A nanobody against a Copia-like N-terminal domain

A tryptophan sits in a loop beside the helices that make up much of this binding site. It belongs to the target, a retrotransposon Copia-like N-terminal domain-containing protein from Phaseoleae, and the binder is a 125-residue nanobody. Every structure here is a model, and every verdict on binding is a prediction drawn from it, not a measurement.

Target sequence: MNEITPNMESYLYLHPSESSIVALVSPALDSNNYHSWSRSMITVLSAKNKVEFVNGNAPEPLKTDRMYGAWCRCNNMVVSWIVHSVSISIRQSILWMDKVEEIWSDLKSRYS

Starting nanobody: QVQLVESGGGSVQAGGSLRLSCAASGQTSGIFIIGWFRQAPGKEREGVAALLVSDGSTYYADSVKGRFTVSLDNAKNTVYLQMNSLKPEDTALYYCAAVSVGYGGSDGSPLFNYWGQGTQVTVSA

Folding the sequences together gives this model.
Amino acid sequence: MNEITPNMESYLYLHPSESSIVALVSPALDSNNYHSWSRSMITVLSAKNKVEFVNGNAPEPLKTDRMYGAWCRCNNMVVSWIVHSVSISIRQSILWMDKVEEIWSDLKSRYS
Amino acid sequence: QVQLVESGGGSVQAGGSLRLSCAASGQTSGIFIIGWFRQAPGKEREGVAALLVSDGSTYYADSVKGRFTVSLDNAKNTVYLQMNSLKPEDTALYYCAAVSVGYGGSDGSPLFNYWGQGTQVTVSA
């Protein structure tokens, strides 16, 4: 499996110093704060060059694509950031979803 | 790379208990979710229980709530599934699985990118 390392300008690049165990937005998403939470999340994700995962511009590549591994690591990083940025009750409903796009769409549908 | 090795499966009568173990080795620092799936013959694989490593919070499928407990022993890099009040419907191949933001993807799922080989649990009536 011949994986390619994305260049530093790509939205598939993960800076080695990024942490998966941090919340990007405080307070965490609850039933009352979706619009402020989502604006803040989009702002931080844009600064981290990851907004493509929530706006439909980072589709899952074919598993044979050399960027598949990089995509999965980025997807999982953004999932971890979302999981840490939502209330514990909301985590239960999204923990088993595979993709940021699915999670983001679900949260928008339920709380916007 | 992360390796997950399950143990503790077996046969038990309904109402009984089993404890499954999953030993994690390799580059485990990137794991942020670890847990258990199961697959019964002819059914899709389903999530059973999971633990968020950062704060230890736990999550369960409705069918197992109150009966199963997932826990983590950080010193041993081992996650456990304590299964009590077992029912014939719990008969399945149980997989340990992990979500890592570390090294690359694996079998079949972009989120859960590391999987064990599975351990069989059989519950007789």

Numbering runs sequentially along each chain, with no antibody scheme. Each round mutates the incumbent, the best design up to that point, and is judged against it. Mutations are always in the binder.

Q: What does Leu111Ser, in CDR3, do to the starting design?

A: It is expected to help. Leucine lies against target Val79 and Asp98 while its backbone hydrogen-bonds to target Asn76. Serine gives up Val79 but keeps the rest, which suggests that a small, polar side chain suits this spot beside an acidic residue. Ser111 is carried forward.

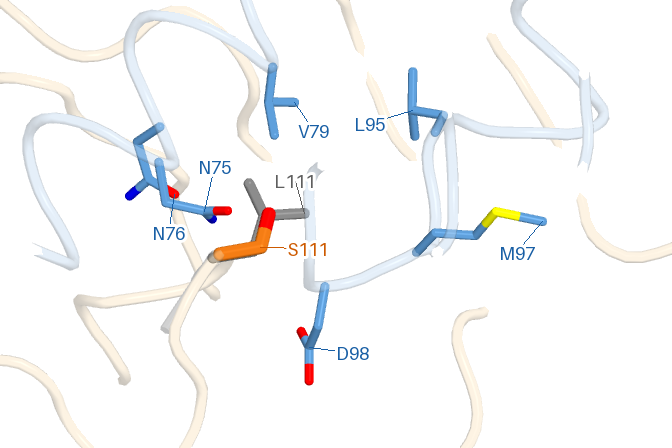
Leu111Ser near Asn76, Val79 and Asp98, with the old side chain gray, the new one orange and target residues blue. Each close-up shows one of several predicted models, with close polar atoms joined by dashes; the discussion ignores those that don't recur across predictions.

Q: How does Gly102Phe + Tyr103Trp, in CDR3, fare?

A: The variant is a poorer predicted binder. Phe102 only grazes target Arg73, as glycine does. Trp103 trades tyrosine's contact with Arg73 for target Tyr68 and Cys72, while binder Ser111 loses its backbone bond to Asn76 and gains a bond to the target Met97 backbone. The larger rings may shift the loop. The incumbent stays.

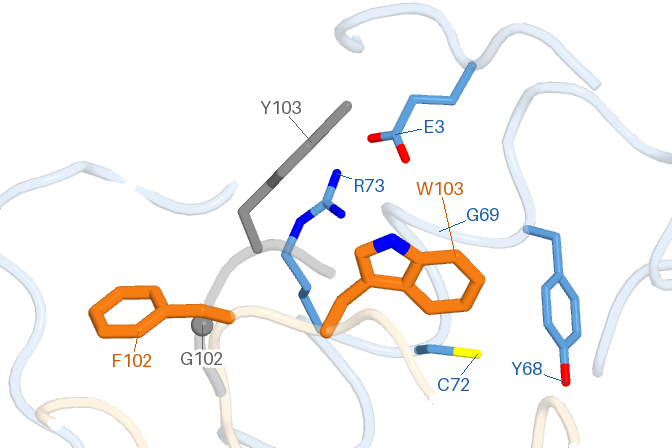
Gly102Phe + Tyr103Trp near target Tyr68, Cys72 and Arg73, with the old binder laid onto the new pose.

Q: What comes of Ile33Tyr + Tyr59Asp, in CDR1 and CDR2?

A: The pair is expected to hurt badly and is dropped. Both original residues touch target Leu95, and Tyr59 also covers target Arg91 and Gln92. The variant has no reliable modelled pose, so its contacts are unknown. Crowding at 33 or a charge beside the nonpolar leucine could be responsible.

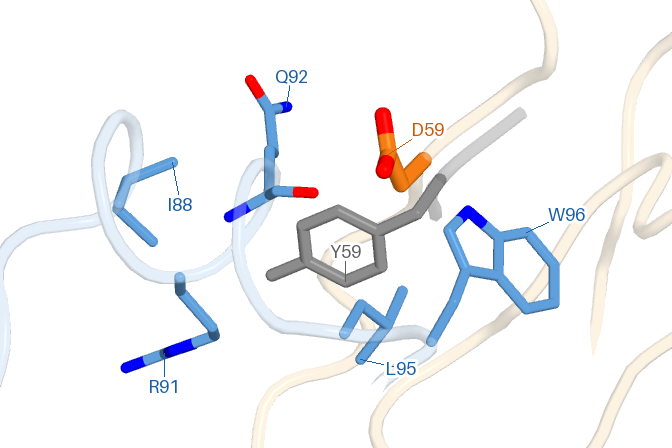
Tyr59Asp with target Arg91, Gln92, Leu95 and Trp96.

Q: What about Asp55Pro + Tyr103Pro, in CDR2 and CDR3?

A: The modelled interaction gets weaker. Asp55 forms a salt bridge with target Arg91, which uncharged proline cannot replace. Pro103 meets target Gly69 instead of Arg73, and binder Val101 loses target Ser20 and Asn76. Either the lost charge pair or a stiffer loop may explain the result, and neither proline is kept.

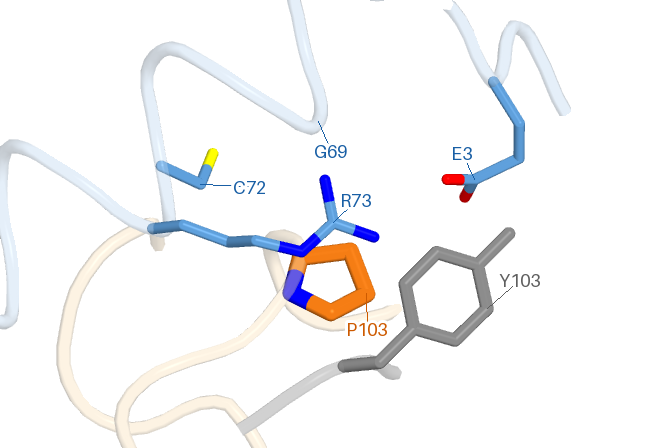
Tyr103Pro near target Gly69, Cys72 and Arg73, with the old binder laid onto the new pose.

Q: How does Leu52Phe + Ser106Thr, in CDR2 and CDR3, compare?

A: It is computed to be unfavorable, so the incumbent stands. Leu52 rests against target Val83, His84 and Arg91, and phenylalanine exchanges His84 for Leu95. Binder Phe32 also loses target Asn76. Position 106 has no consistent contact in either form, so the ring's fit is the likelier cause, though it is not tested alone.

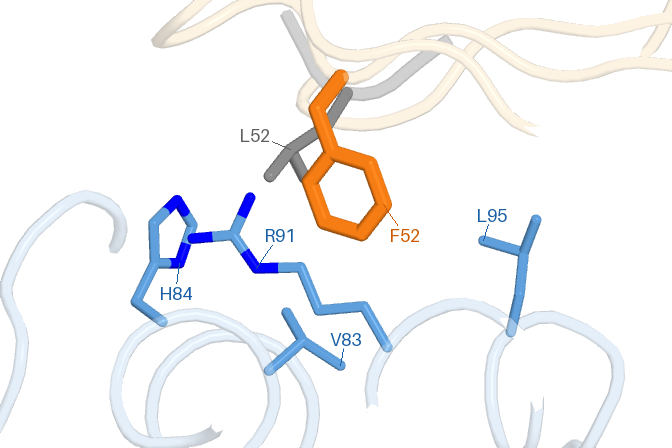
Leu52Phe among target Val83, His84, Arg91 and Leu95.

Q: What happens with Ser111Arg, in CDR3?

A: It is expected to hurt. Arginine keeps serine's contacts with target Asn76 and Asp98, reaches Val79, Leu95 and Met97, and hydrogen-bonds to the backbones of the last two. Binder Phe32, however, loses Val79. The richer contacts do not explain the decline, although a long charged side chain may be costly to bury here. Serine stays.

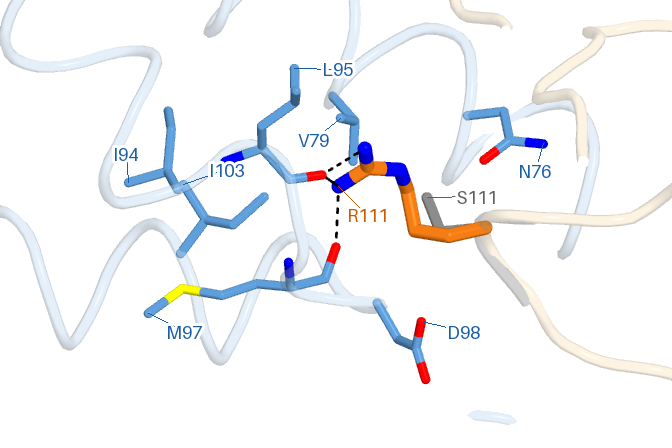
Ser111Arg with target Asn76, Val79, Leu95, Met97 and Asp98.

Q: Where does Pro110Arg + Phe112Trp, in CDR3, lead?

A: Predicted binding is about the same. Arg110 retains proline's contact with target Trp71 and forms salt bridges with Glu60 and Asp98, but loses the backbone bond to Asn76 and brings a like charge near target Lys99. Trp112 stays against target Trp96 and adds a bond to the Leu95 backbone. Gains and costs may cancel, and the incumbent remains.

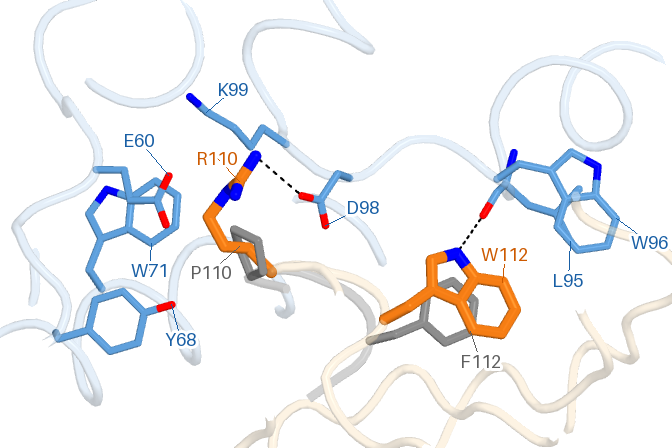
Pro110Arg + Phe112Trp with target Glu60, Trp71, Trp96, Asp98 and Lys99.

Q: What does Asn113Thr, in CDR3, do?

A: The modelled interaction weakens. Asparagine only brushes target Asn76, whereas threonine hydrogen-bonds to it, and binder Ser111 loses its own backbone bond to that residue. The new bond is apparently a poor exchange, though that loss may not be the whole cause. Asn113 stays.

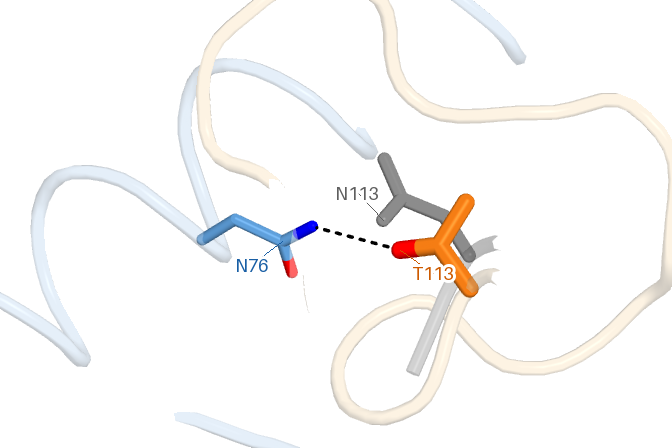
Asn113Thr beside target Asn76.

Q: How does Phe32Asn + Ser54Asp, in CDR1 and CDR2, turn out?

A: It is a much poorer predicted binder and is discarded. Phe32 spreads across target Asn76, Val79 and Ser80, while asparagine offers just a hydrogen bond to Ser80. Asp54 preserves serine's contact with target Ile21 and bond to His84. Binder Tyr60 and Tyr103 lose contacts too. Removing the broad ring from the helix is a plausible cause, but the added charge could contribute.

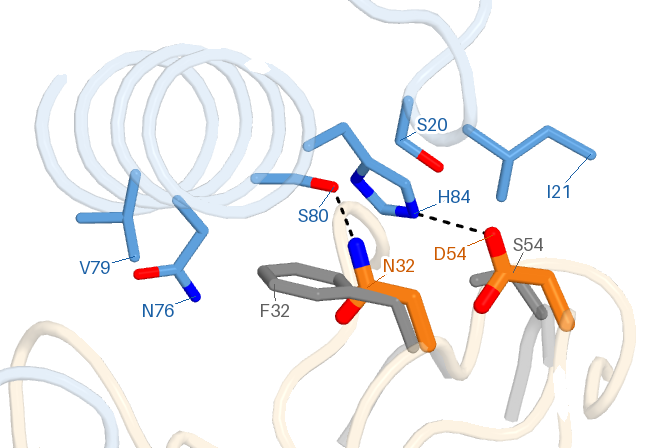
Phe32Asn + Ser54Asp with target Ile21, Asn76, Val79, Ser80 and His84.

Q: What follows from Tyr59Gln + Gly102Asp, in CDR2 and CDR3?

A: The modelled interaction gets stronger. Tyr59 lies over target Arg91, Gln92 and Leu95. Glutamine leaves Arg91, adds Ser93 and Trp96, and hydrogen-bonds to the backbone of Ser93, Ile94 and Leu95. Binder Ala50 and Leu52 also gain Leu95. Asp102 has no lasting contact, so an amide matching exposed backbone is the likelier explanation, although it is not isolated. Both mutations enter the incumbent.

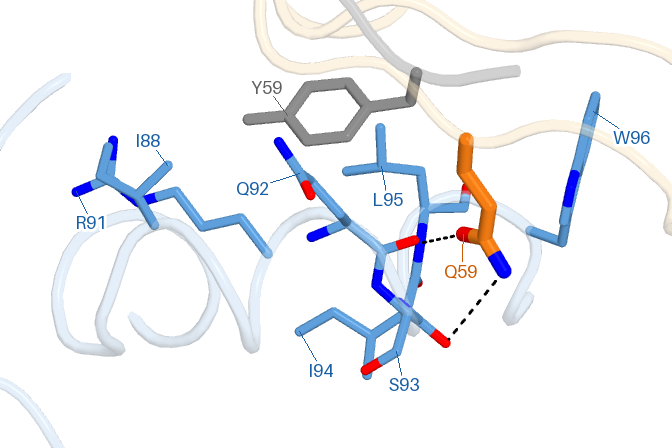
Tyr59Gln beside the target stretch from Arg91 to Trp96.

Q: What is the effect of Asn113Val, in CDR3?

A: The predicted interaction is essentially unchanged, and the incumbent holds. Valine, like asparagine, hardly reaches target Asn76. Binder Ser111 again loses its backbone bond to Asn76, this time without a clear penalty, so that loss alone probably does not explain the threonine result.

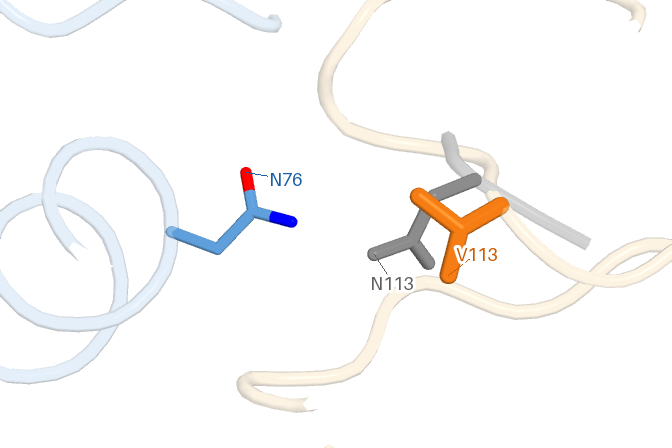
Asn113Val beside target Asn76.

Q: How does Val99Ile + Ser111Gly, in CDR3, perform?

A: It is computed to be favorable. Ile99 touches target Asn76 just as valine does. Gly111 keeps the backbone bond to Asn76 and adds a backbone-to-backbone bond with target Asp98, while binder Phe112 gains a backbone bond to Asp98 and Pro110 reaches target Cys72. Shedding the side chain may let the loop settle closer, but isoleucine could share the credit. Both are carried forward.

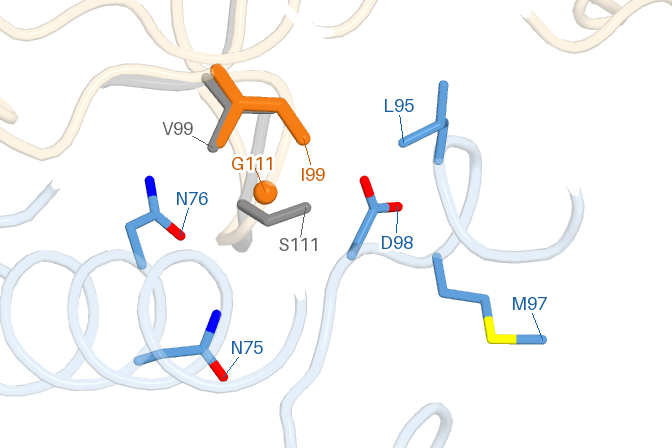
Val99Ile + Ser111Gly with target Asn76, Leu95, Met97 and Asp98.

Q: What does Leu52Asp + Asn113Asp, in CDR2 and CDR3, bring?

A: It is computed to be strongly unfavorable. In the incumbent, Leu52 sits among target Val83, Arg91 and Leu95, while Asn113 only skims Asn76. The variant cannot be placed on the target with confidence. A carboxylate probably suits the nonpolar valine and leucine poorly, even with arginine nearby, but the two mutations cannot be separated. Neither is kept.

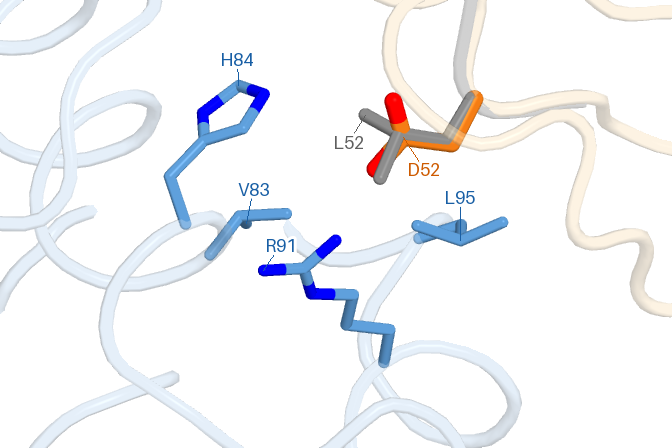
Leu52Asp near target Val83, Arg91 and Leu95, with the variant laid onto the earlier design's pose.

Q: What happens with Ser100Tyr, in CDR3?

A: It is expected to make little difference. Serine's backbone bond to target Asn76 gives way to a glancing contact, and binder Phe32 and Ile99 lose Asn76 as well. Phe32 instead gains target Val83 and His84, and binder Tyr103 trades target Gly69 for Pro16. The rearrangement seems to break even, and Ser100 stays.

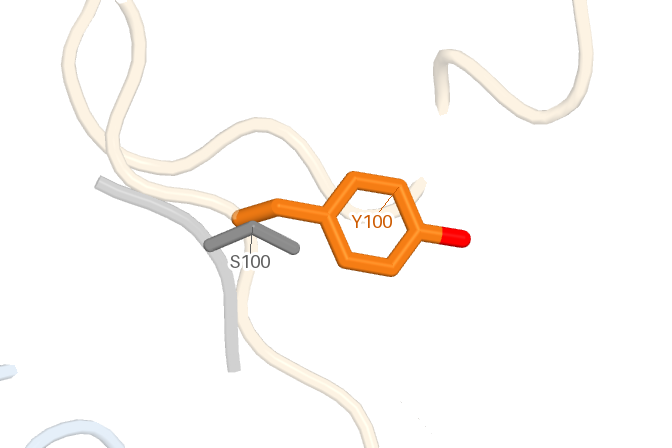
Ser100Tyr, with no target residue close enough to be drawn.

Q: How does Ala50Leu + Pro110Tyr, in CDR2 and CDR3, fare?

A: The modelled interaction gets much weaker. Leu50 touches target Leu95 and Trp96, as alanine does, and Tyr110 keeps proline's partners while adding target Asp98. Yet binder Gln59 loses its bonds to the target backbone at Ile94 and Leu95. Leucine may crowd glutamine out of their shared patch, though tyrosine could also disturb the fit. The incumbent stands.

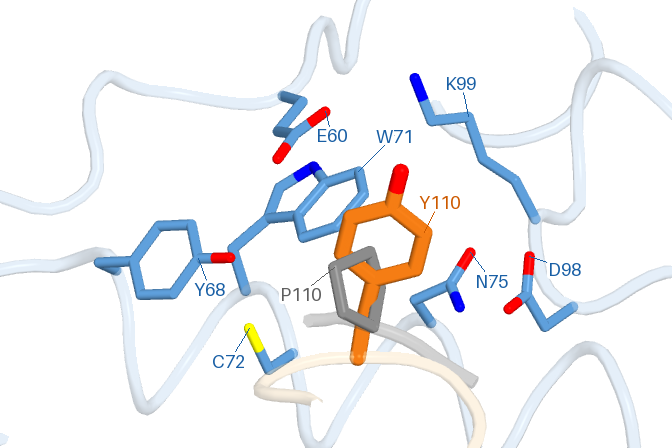
Pro110Tyr with target Glu60, Trp71, Cys72, Asp98 and Lys99.

Q: What about Thr58His + Gln59Met, both in CDR2?

A: The variant is a poorer predicted binder and is set aside. Position 58 stays marginal with either residue. Methionine still meets target Gln92 and Leu95 but loses Ser93, Trp96 and glutamine's hydrogen bonds, and binder Phe112 loses its bond to target Asp98. This fits the idea that the amide matters more than side-chain length.

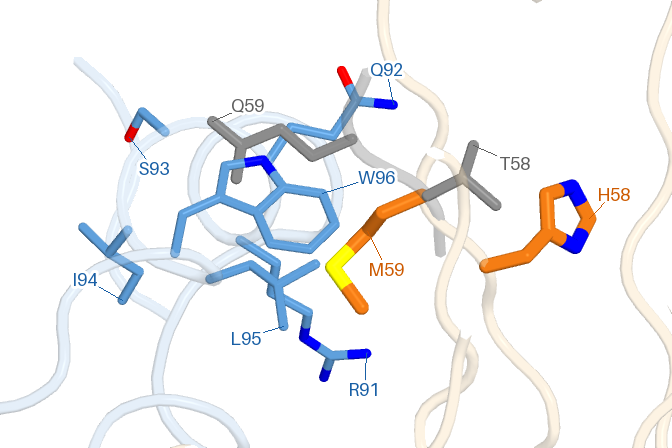
Thr58His + Gln59Met beside target Gln92, Ile94, Leu95 and Trp96.

Q: What comes of Phe32Met + Val101Ser, in CDR1 and CDR3?

A: The pair is expected to hurt considerably. Met32 keeps target Asn76 and Ser80 but exchanges Val79 for Ser20. Val101 nestles against target Ser20, Asn76 and Met77, whereas serine only grazes Ser20. Thinner nonpolar cover over this helix is a likely reason, and both mutations are dropped.

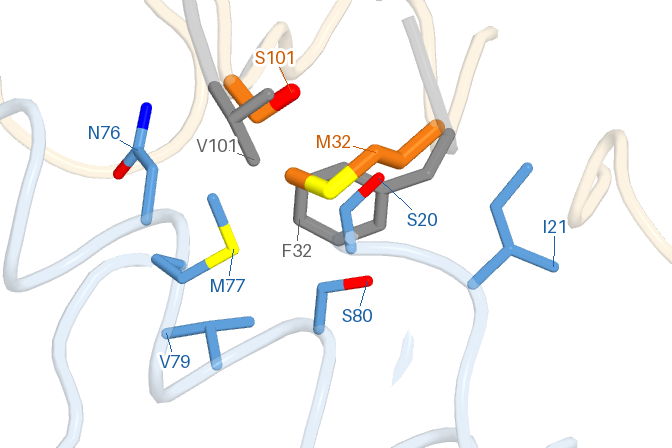
Phe32Met + Val101Ser with target Ser20, Asn76, Met77, Val79 and Ser80.

Q: How does Pro110Val + Gly111Leu, in CDR3, compare?

A: It is a far poorer predicted binder. Pro110 touches target Glu60, Trp71, Cys72 and Lys99, and valine keeps only Trp71. Leu111 leans on target Asp98 but lacks glycine's backbone bonds to Asn76 and Asp98. Bulk at 111 may push the loop away, consistent with earlier rounds, although losing proline's rigidity may matter too. The incumbent stays.

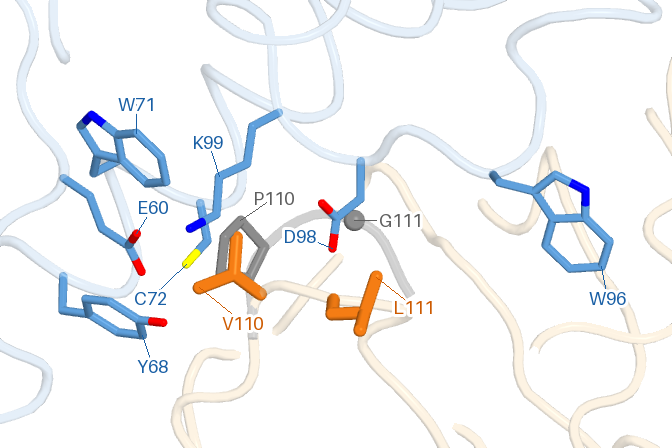
Pro110Val + Gly111Leu with target Glu60, Trp71, Cys72, Asp98 and Lys99.

The best design overall is the one from round 12, carrying Tyr59Gln + Val99Ile + Gly102Asp + Leu111Gly. It is a far better predicted binder than the start, and its interface is modelled with confidence.

Final nanobody: QVQLVESGGGSVQAGGSLRLSCAASGQTSGIFIIGWFRQAPGKEREGVAALLVSDGSTQYADSVKGRFTVSLDNAKNTVYLQMNSLKPEDTALYYCAAISVDYGGSDGSPGFNYWGQGTQVTVSA

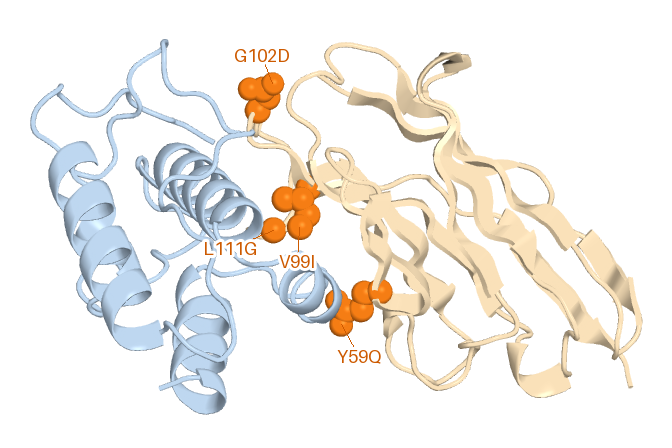
The final complex, with the target pale blue, the binder pale orange and the side chains that differ from the start as orange spheres.

The predictions favor a binder that meets this target's loop with both hydrogen bonds and nonpolar surface. Glutamine at binder position 59 bonds to the backbone of target Ile94 and Leu95, while binder Ile33, Phe37, Ala50, Leu52 and Phe112 cover target Leu95 and Trp96 between them. Along the helix, they favor an aromatic ring at binder 32 and a compact nonpolar residue at 101. Binder Asp55 pairs with target Arg91, and Ser54 bonds to target His84. In CDR3, the preferred arrangement is Tyr103 against target Arg73, Pro110 against Trp71, and a very small residue at 111 whose backbone can reach Asn76 and Asp98.

The same predictions argue against bulk at binder 111 and threonine at 113. More tentatively, since the evidence comes from paired mutations, they disfavor enlarging 50, placing a charge or a ring at 52, and stripping nonpolar surface from 32 or 101. Extra contacts alone do not ensure a better prediction, so each needs weighing against what its neighbors lose.